# Reshaping a Helical Interface: A Minibinder against UPF0178 Protein NCTC12388_02239

Met108 lies on a helix of the target, the *Legionella* UPF0178 protein NCTC12388_02239, and offers the binder a long, flexible, nonpolar side chain. Leu111 and Leu115 on the same helix, and Leu120 and Ile121 in the loop beyond, extend this greasy surface. Polar groups such as Asn112 and Ser118 lie among them.

Target sequence: MKIWIDGDACPKVIKQILFRAAMKRHILVIIVANHLATIPPSPFIKRVKVESGFDGADKYILAQVQSQDLVITADIILADQIITKQAFALNPRGIFYSANNMKQILSMRHLNESLRESGLIRGGLDTLSSKEIQSFSNHLDRIITQLHP

The starting design was a 92-residue helical minibinder that met this surface with its helices 2 and 3.

Starting binder sequence: SLVEAIAARVEDVFRRVRDLIAYFLGSKDEVKRRKAEDLAKKLKQFEDAFDEEMRKYYNGDVSDKDAEAMLEKIEKYVKLILNFLENMYRNQ

Predicted complex (target, then binder):
Amino acid sequence: MKIWIDGDACPKVIKQILFRAAMKRHILVIIVANHLATIPPSPFIKRVKVESGFDGADKYILAQVQSQDLVITADIILADQIITKQAFALNPRGIFYSANNMKQILSMRHLNESLRESGLIRGGLDTLSSKEIQSFSNHLDRIITQLHP
Amino acid sequence: SLVEAIAARVEDVFRRVRDLIAYFLGSKDEVKRRKAEDLAKKLKQFEDAFDEEMRKYYNGDVSDKDAEAMLEKIEKYVKLILNFLENMYRNQ
């Protein structure tokens, strides 16, 4: 399994959790971004630069993702496409996407997160709570244990 | 043109979203009114992006392919707003 991150949209604290998981569990984490940030030196952490434009990181991730990979995204549209490819999607706020819950769960928070992924909406995300960070870590640990025994 | 055909589709989605926003702005439910107010602000930003892209298209400042991609992007996200509002309407 590999883990894909939209590096421009993912909170720093969530990226740090993913980096620790990559090094501890020996899972390849790939950060896809228009602006490359400094990452820890590790054979399990890679950066990919994409050109700016309409959904450049999303297009790259969709073209490269394989079944059983994990994508970290707040974008409901991308998450649905990822699940259709039989891969997994996890929201930075600790919501694990599934085919069963995609149509059942619609909230202003998730909608606004998805709209911000367009790049056409001004404004930032609310600060992650400790409960959201814990939920993210718990779901991450569960899916890694399931797919990378 | 394909650009103008897509633009017409996007205009129809905008109209449907505006109609539902107007409906919920008149709601007695404060939570639904606040959601509609927030979505109206977001819709305005997508409308501004649409207007800018159409201006570039008619000025020859963007390729047809790039204009099509931007308009399809706008349509994609405004349909999320539409689906949210339609779901809120059905569940009353």

Every structure and every effect described here was computed, the effects by comparing how a prediction model rated the interfaces; nothing was measured. Each round's mutations were made on the baseline, the best design so far, and a variant replaced it only when predicted to be better.

## 1. Q45Y

Gln45, on the binder's helix 2, became tyrosine. For the Q45Y variant, the predicted strength of binding persisted, and the baseline stood. Gln45 had packed against target Ile121 and hydrogen-bonded to the backbone of Arg122. Tyr45 lost that bond but packed on both residues. The broader aromatic contact probably made up for the missing polar one.

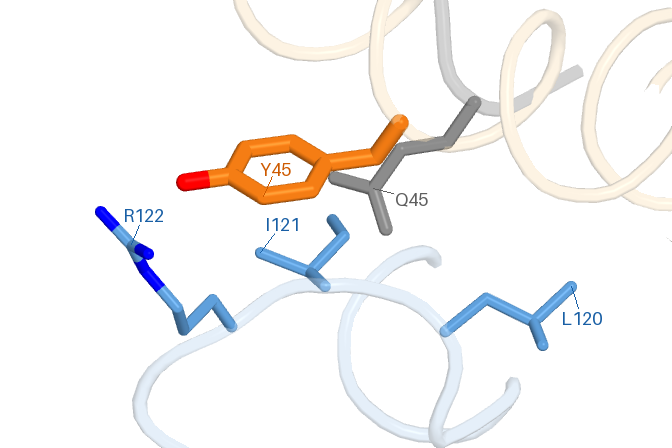
Close-up of Q45Y, with the old side chain in gray, the new one in orange and target residues Leu120, Ile121 and Arg122 in blue. These views use one predicted model apiece and draw its polar contacts as dashes; some don't hold up in repeat predictions, and the text doesn't count them.

## 2. L39F/K76Y/N87T

Three binder residues changed together: Leu39 on helix 2, and Lys76 and Asn87 on helix 3. What the L39F/K76Y/N87T variant did to predicted binding, relative to the baseline, was reduce it, so the baseline stood. Leu39 had packed on target Met108 and Leu111. Lys76 had paired its positive charge with Asp55 and lain against Ile77, while Asn87 only grazed Leu106. The variant was not placed reliably, so its new contacts cannot be read. Losing the Lys76 charge pair may have contributed, but the three effects cannot be separated.

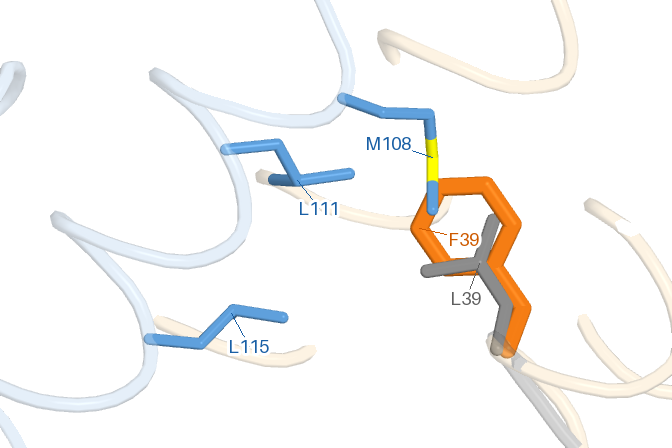
Close-up of L39F, with the variant laid onto the earlier design's pose, near target residues Met108, Leu111 and Leu115.

## 3. K32S

Lys32, on the binder's helix 2, became serine. The K32S variant was flagged as probably indistinguishable from the baseline in predicted binding, and the baseline stood. Neither the long, charged lysine nor the small, polar serine held a steady contact with the target, which probably explains why the exchange mattered so little.

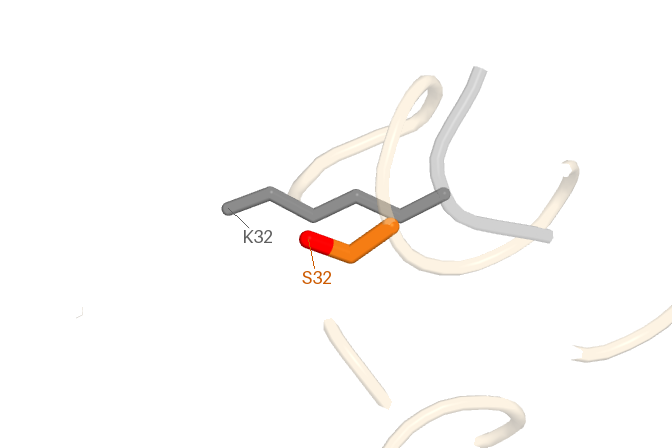
Close-up of K32S, where no target residue is close enough to be drawn.

## 4. K42R

Lys42, on the binder's helix 2, became arginine, another positively charged residue. For the K42R variant, the predicted strength of binding persisted, and the baseline stood. Lys42 had hydrogen-bonded to target Asn112 and packed on Asn112, Leu115 and Ile121. Arg42 kept only the Leu115 and Ile121 contacts, and nearby Leu39 lost its contact with Leu111. The retained nonpolar contacts probably counted for more than the Asn112 bond.

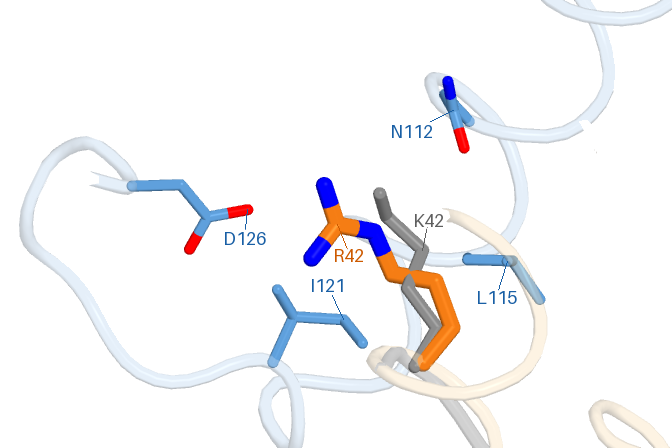
Close-up of K42R, with the old binder laid onto the new pose, near target residues Asn112, Leu115, Ile121 and Asp126.

## 5. D38F/L39R/K76L

On the binder, Asp38 and Leu39 of helix 2 and Lys76 of helix 3 were replaced together. What the D38F/L39R/K76L variant did to predicted binding, relative to the baseline, was reduce it sharply, and the baseline stood. Asp38 had touched target Met108 and hydrogen-bonded to Asn112; Leu39 had covered Met108 and Leu111; Lys76 had paired with Asp55. No reliable placement emerged for the new side chains. A charged arginine probably suited the nonpolar surface facing position 39 poorly, though the share of each mutation is unknown.

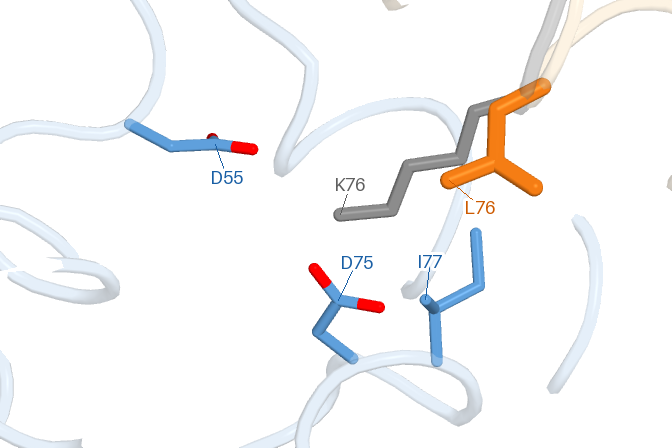
Close-up of K76L, with the variant laid onto the earlier design's pose, near target residues Asp55, Asp75 and Ile77.

## 6. L39K/K42D/I81V

This round changed Leu39 and Lys42 on the binder's helix 2 and Ile81 on helix 3. The L39K/K42D/I81V variant was flagged as probably far looser than the baseline in predicted binding, and the baseline stood. Leu39 had packed on target Met108 and Leu111, Lys42 on Asn112, Leu115 and Ile121, and Ile81 on Leu115. The variant's own contacts could not be read with confidence. Two charged residues facing largely nonpolar neighbors are a likely cause, but the combination leaves the blame unassigned.

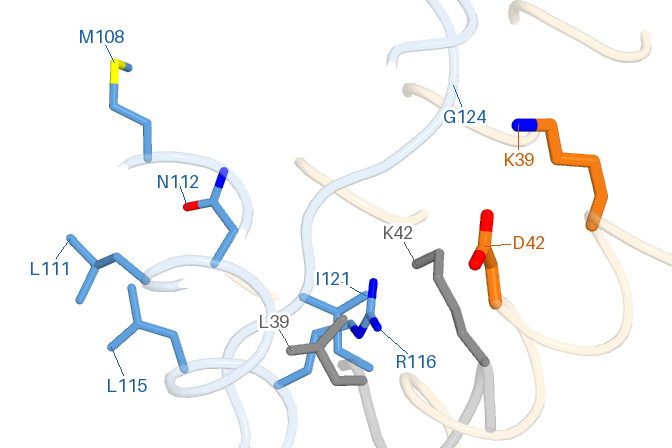
Close-up of K42D and L39K near target residues Met108, Leu111, Asn112, Leu115, Arg116, Ile121 and Gly124.

## 7. K32S/R34M/K42I

Three positions on the binder's helix 2 changed: K32S returned, joined by R34M and K42I. For the K32S/R34M/K42I variant, the predicted strength of binding grew, and this design became the new baseline. Ser32 still had no steady contact. Arg34 had none either, but Met34 packed on target Arg93 and Ile95. Ile42 gave up lysine's contacts with Asn112 and kept those with Leu115 and Ile121. Asp38 exchanged its Met108 and Asn112 contacts for a salt bridge with Arg93, Lys41 reached Leu125, and Leu39 lost Leu111. Removing a positive charge near Arg93 probably helped, but the gain cannot be credited to R34M or K42I alone.

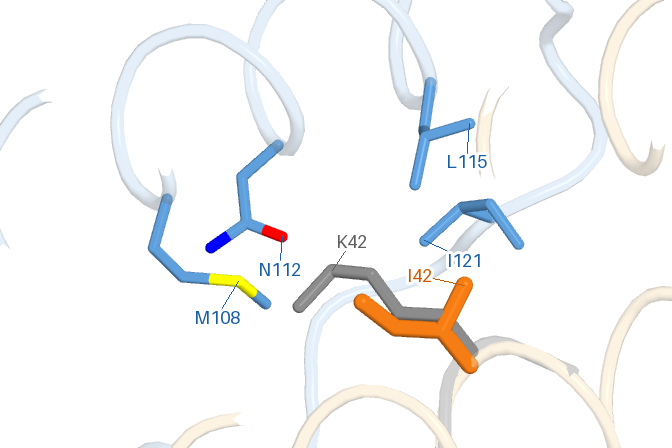
Close-up of K42I, with the old binder laid onto the new pose, near target residues Met108, Asn112, Leu115 and Ile121.

## 8. D29N

Asp29, in a binder loop, became asparagine, which removed a negative charge. What the D29N variant did to predicted binding, relative to the baseline, was essentially nothing, and the baseline stood. Neither side chain had a steady contact with the target, so the lost charge probably had no close partner to miss it.

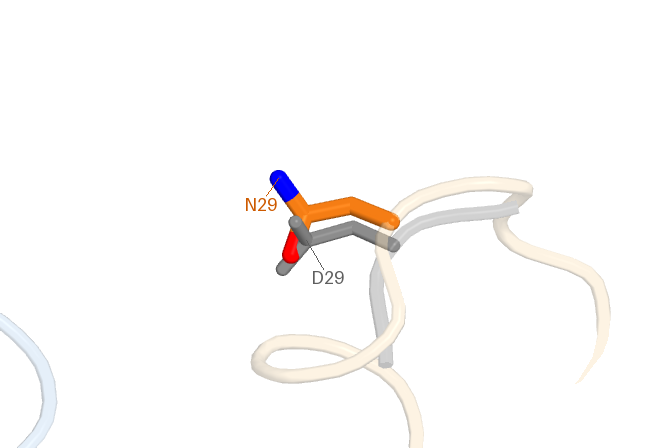
Close-up of D29N, where no target residue is close enough to be drawn.

## 9. K35Q

Lys35, on the binder's helix 2, became glutamine. The K35Q variant was flagged as probably much tighter than the baseline in predicted binding, and it became the new baseline. Lys35 had hydrogen-bonded to the backbone of target Gln104 and packed on Gln104 and Met108. Gln35 kept all of this and added a hydrogen bond to the Gln104 side chain. Nearby, Val31 now packed on Gln104 and Ile105, and Ser32 hydrogen-bonded to Gln104. An uncharged amide probably matched Gln104 better than a charged amine did.

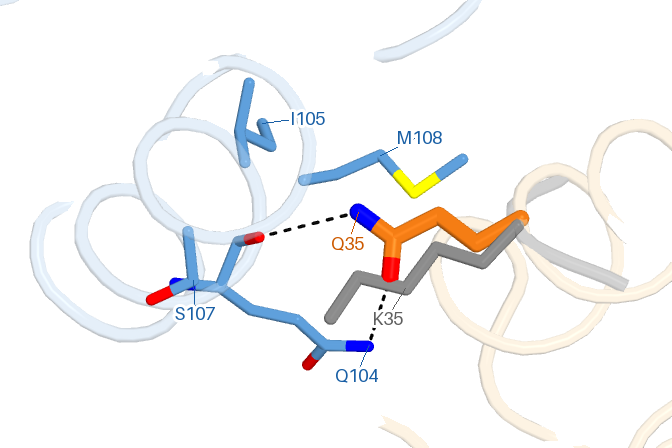
Close-up of K35Q near target residues Gln104, Ile105, Ser107 and Met108.

## 10. Q45V

Gln45 on the binder's helix 2 was revisited, this time as valine. For the Q45V variant, the predicted strength of binding persisted, and the baseline stood. Val45 kept the contact with target Ile121 but lost the hydrogen bond to the Arg122 backbone. Elsewhere, Val31 exchanged Ile105 for Ile95, Ile42 lost Ile121, and Met70 lost Leu120. The contacts alone would suggest a loss, and they do not explain why none was predicted.

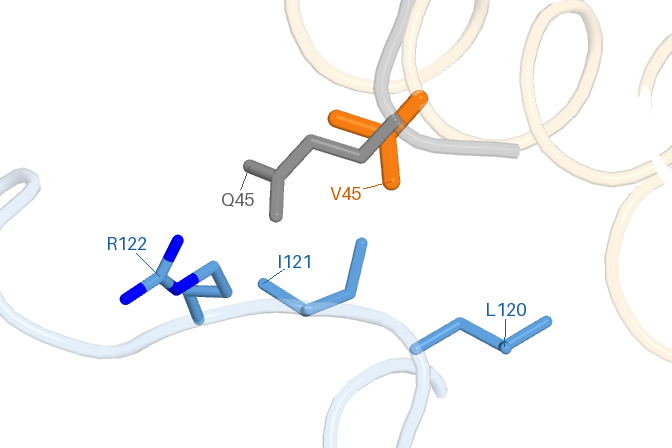
Close-up of Q45V near target residues Leu120, Ile121 and Arg122.

## 11. Y77F

Tyr77, on the binder's helix 3, became phenylalanine, losing only its hydroxyl group. What the Y77F variant did to predicted binding, relative to the baseline, was essentially nothing, and the baseline stood. Both rings packed on target Ser114, Leu115, Glu117 and Ser118. The hydroxyl had shown no hydrogen bond to the target, so the ring probably did most of the work.

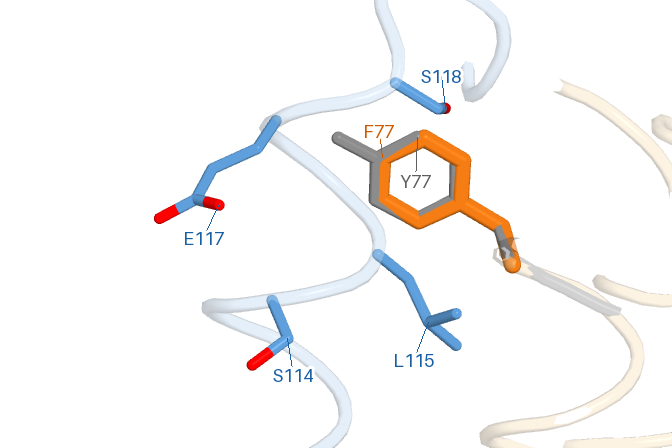
Close-up of Y77F near target residues Ser114, Leu115, Glu117 and Ser118.

## 12. M34W/E37Y/M88T

Met34 and Glu37 on the binder's helix 2 changed along with Met88 on helix 3. The M34W/E37Y/M88T variant was flagged as probably looser than the baseline in predicted binding, and the baseline stood. Trp34 still packed on target Arg93 and Ile95. Glu37 had made only marginal contact with Lys131, and Tyr37 made no steady one. Met88 had packed on Gln104, which the shorter Thr88 hardly reached. That lost packing is a plausible cause, though no single mutation was isolated.

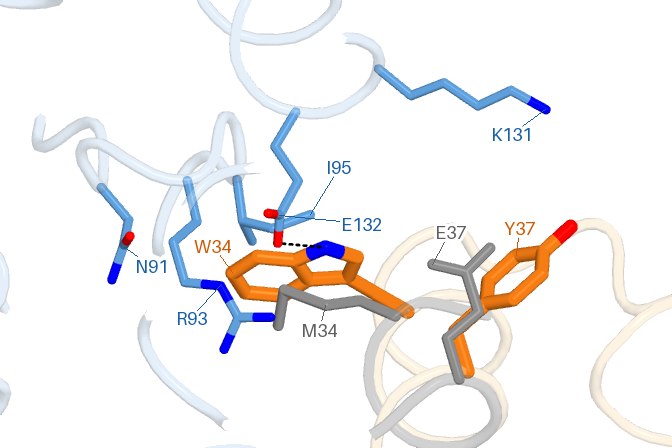
Close-up of M34W and E37Y near target residues Asn91, Arg93, Ile95, Lys131 and Glu132.

## 13. M70Y

Met70, on the binder's helix 3, became tyrosine. For the M70Y variant, the predicted strength of binding persisted, and the baseline stood. Both side chains packed on target Leu120, one flexible and nonpolar, the other aromatic. Either probably covered this leucine well enough.

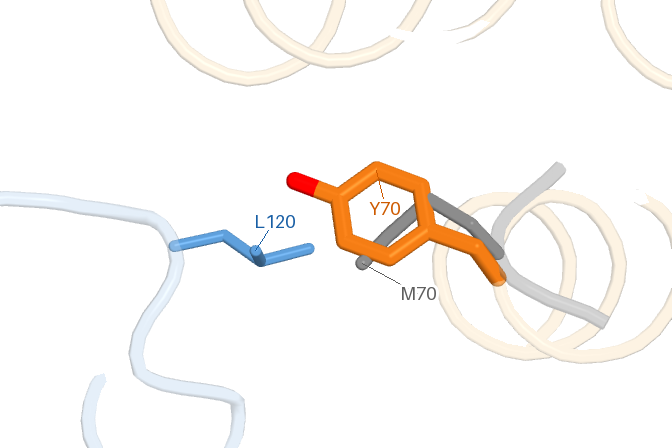
Close-up of M70Y near target residue Leu120.

## 14. E30Y

Glu30, near the start of the binder's helix 2, became tyrosine. What the E30Y variant did to predicted binding, relative to the baseline, was essentially nothing, and the baseline stood. Glu30 had packed on target Ile95 and hydrogen-bonded to His139. Tyr30 gave up His139, bonded instead to Ser135 and the backbone of Arg93, and packed on Gly94, Ile95 and Ser135. Val31 lost Ile105. The new contacts probably offset the old ones.

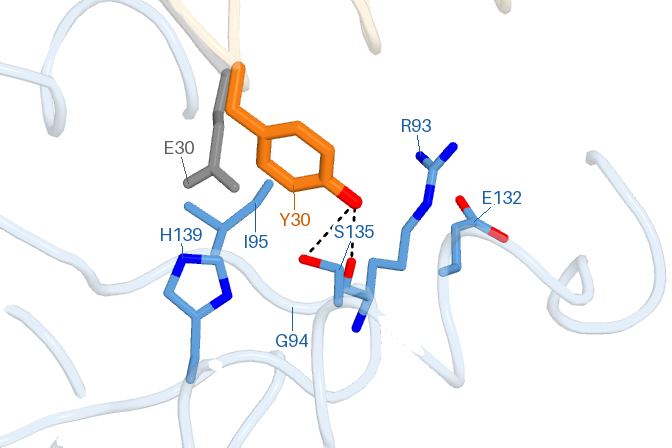
Close-up of E30Y near target residues Arg93, Gly94, Ile95, Glu132, Ser135 and His139.

## 15. L39Y

Leu39, on the binder's helix 2, became tyrosine, with no other mutation. The L39Y variant was flagged as probably looser than the baseline in predicted binding, and the baseline stood. Leu39 had packed on target Met108 alone. Tyr39 touched Met108, Leu111 and Leu115 and hydrogen-bonded to Asn112, while Gln45 gained a bond to the backbone of Gly123. The contacts increased, so they do not explain the predicted loss.

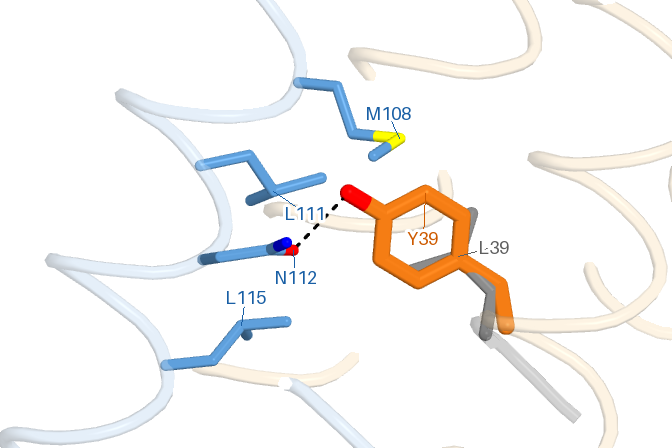
Close-up of L39Y near target residues Met108, Leu111, Asn112 and Leu115.

## 16. I42V

Ile42, on the binder's helix 2, became valine, a slightly shorter nonpolar residue. For the I42V variant, the predicted strength of binding persisted, and the baseline stood. Ile42 had packed on target Leu115 and Ile121; Val42 kept only Ile121. The nonpolar character they share probably mattered more than the small difference in size.

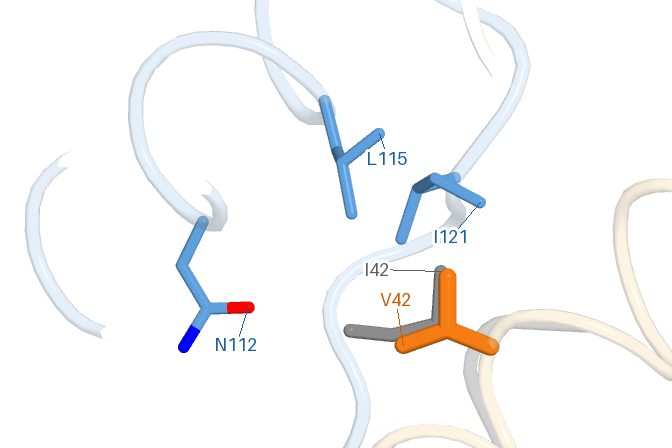
Close-up of I42V near target residues Asn112, Leu115 and Ile121.

## The Final Design

The best design was the baseline set in round 9, which carried K32S, R34M, K35Q and K42I. It was predicted to bind far better than the starting design, through a confidently modelled interface.

Final binder sequence: SLVEAIAARVEDVFRRVRDLIAYFLGSKDEVSRMQAEDLAKILKQFEDAFDEEMRKYYNGDVSDKDAEAMLEKIEKYVKLILNFLENMYRNQ

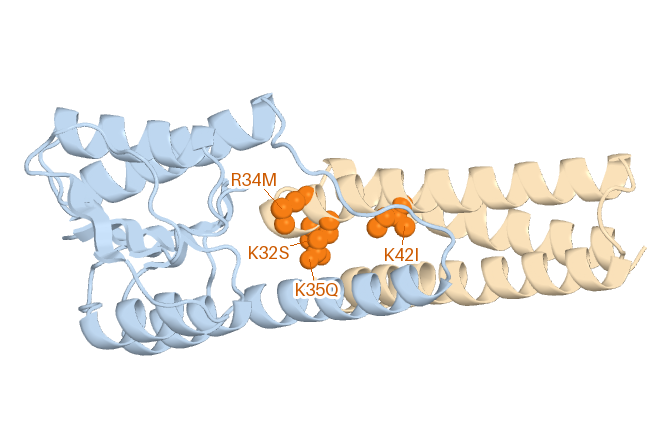
The whole final complex, with the target in pale blue, the binder in pale orange and the side chains that differ from the start as orange spheres.

## What This Target Wants from a Binder

The predictions favor a polar, uncharged side chain at binder position 35, where glutamine meets target Gln104; this was the clearest single gain. Next to it, they favor methionine at 34, against Arg93 and Ile95, and a nonpolar residue at 42, against Leu115 and Ile121. Those two mutations arrived together, so their separate worth is unknown. Valine served as well as isoleucine at 42, and arginine as well as the original lysine.

Position 39 favors leucine over Met108. Tyrosine alone was predicted to be worse, and phenylalanine, arginine and lysine appeared only in losing combinations. Asp38 is worth keeping for its salt bridge with Arg93, although its only replacement was also part of a combination.

Other positions look forgiving. An aromatic ring suits 77, with or without the hydroxyl; 70 accepts methionine or tyrosine against Leu120; 45 accepts glutamine, tyrosine or valine; and 30 accepts glutamate or tyrosine.

The predictions advise caution about placing charge against the Met108–Leu115 surface at position 39, and about giving up Lys76 or Met88, though these warnings rest on combined mutations. They also caution against counting contacts: L39Y gained several and was still predicted to bind less well.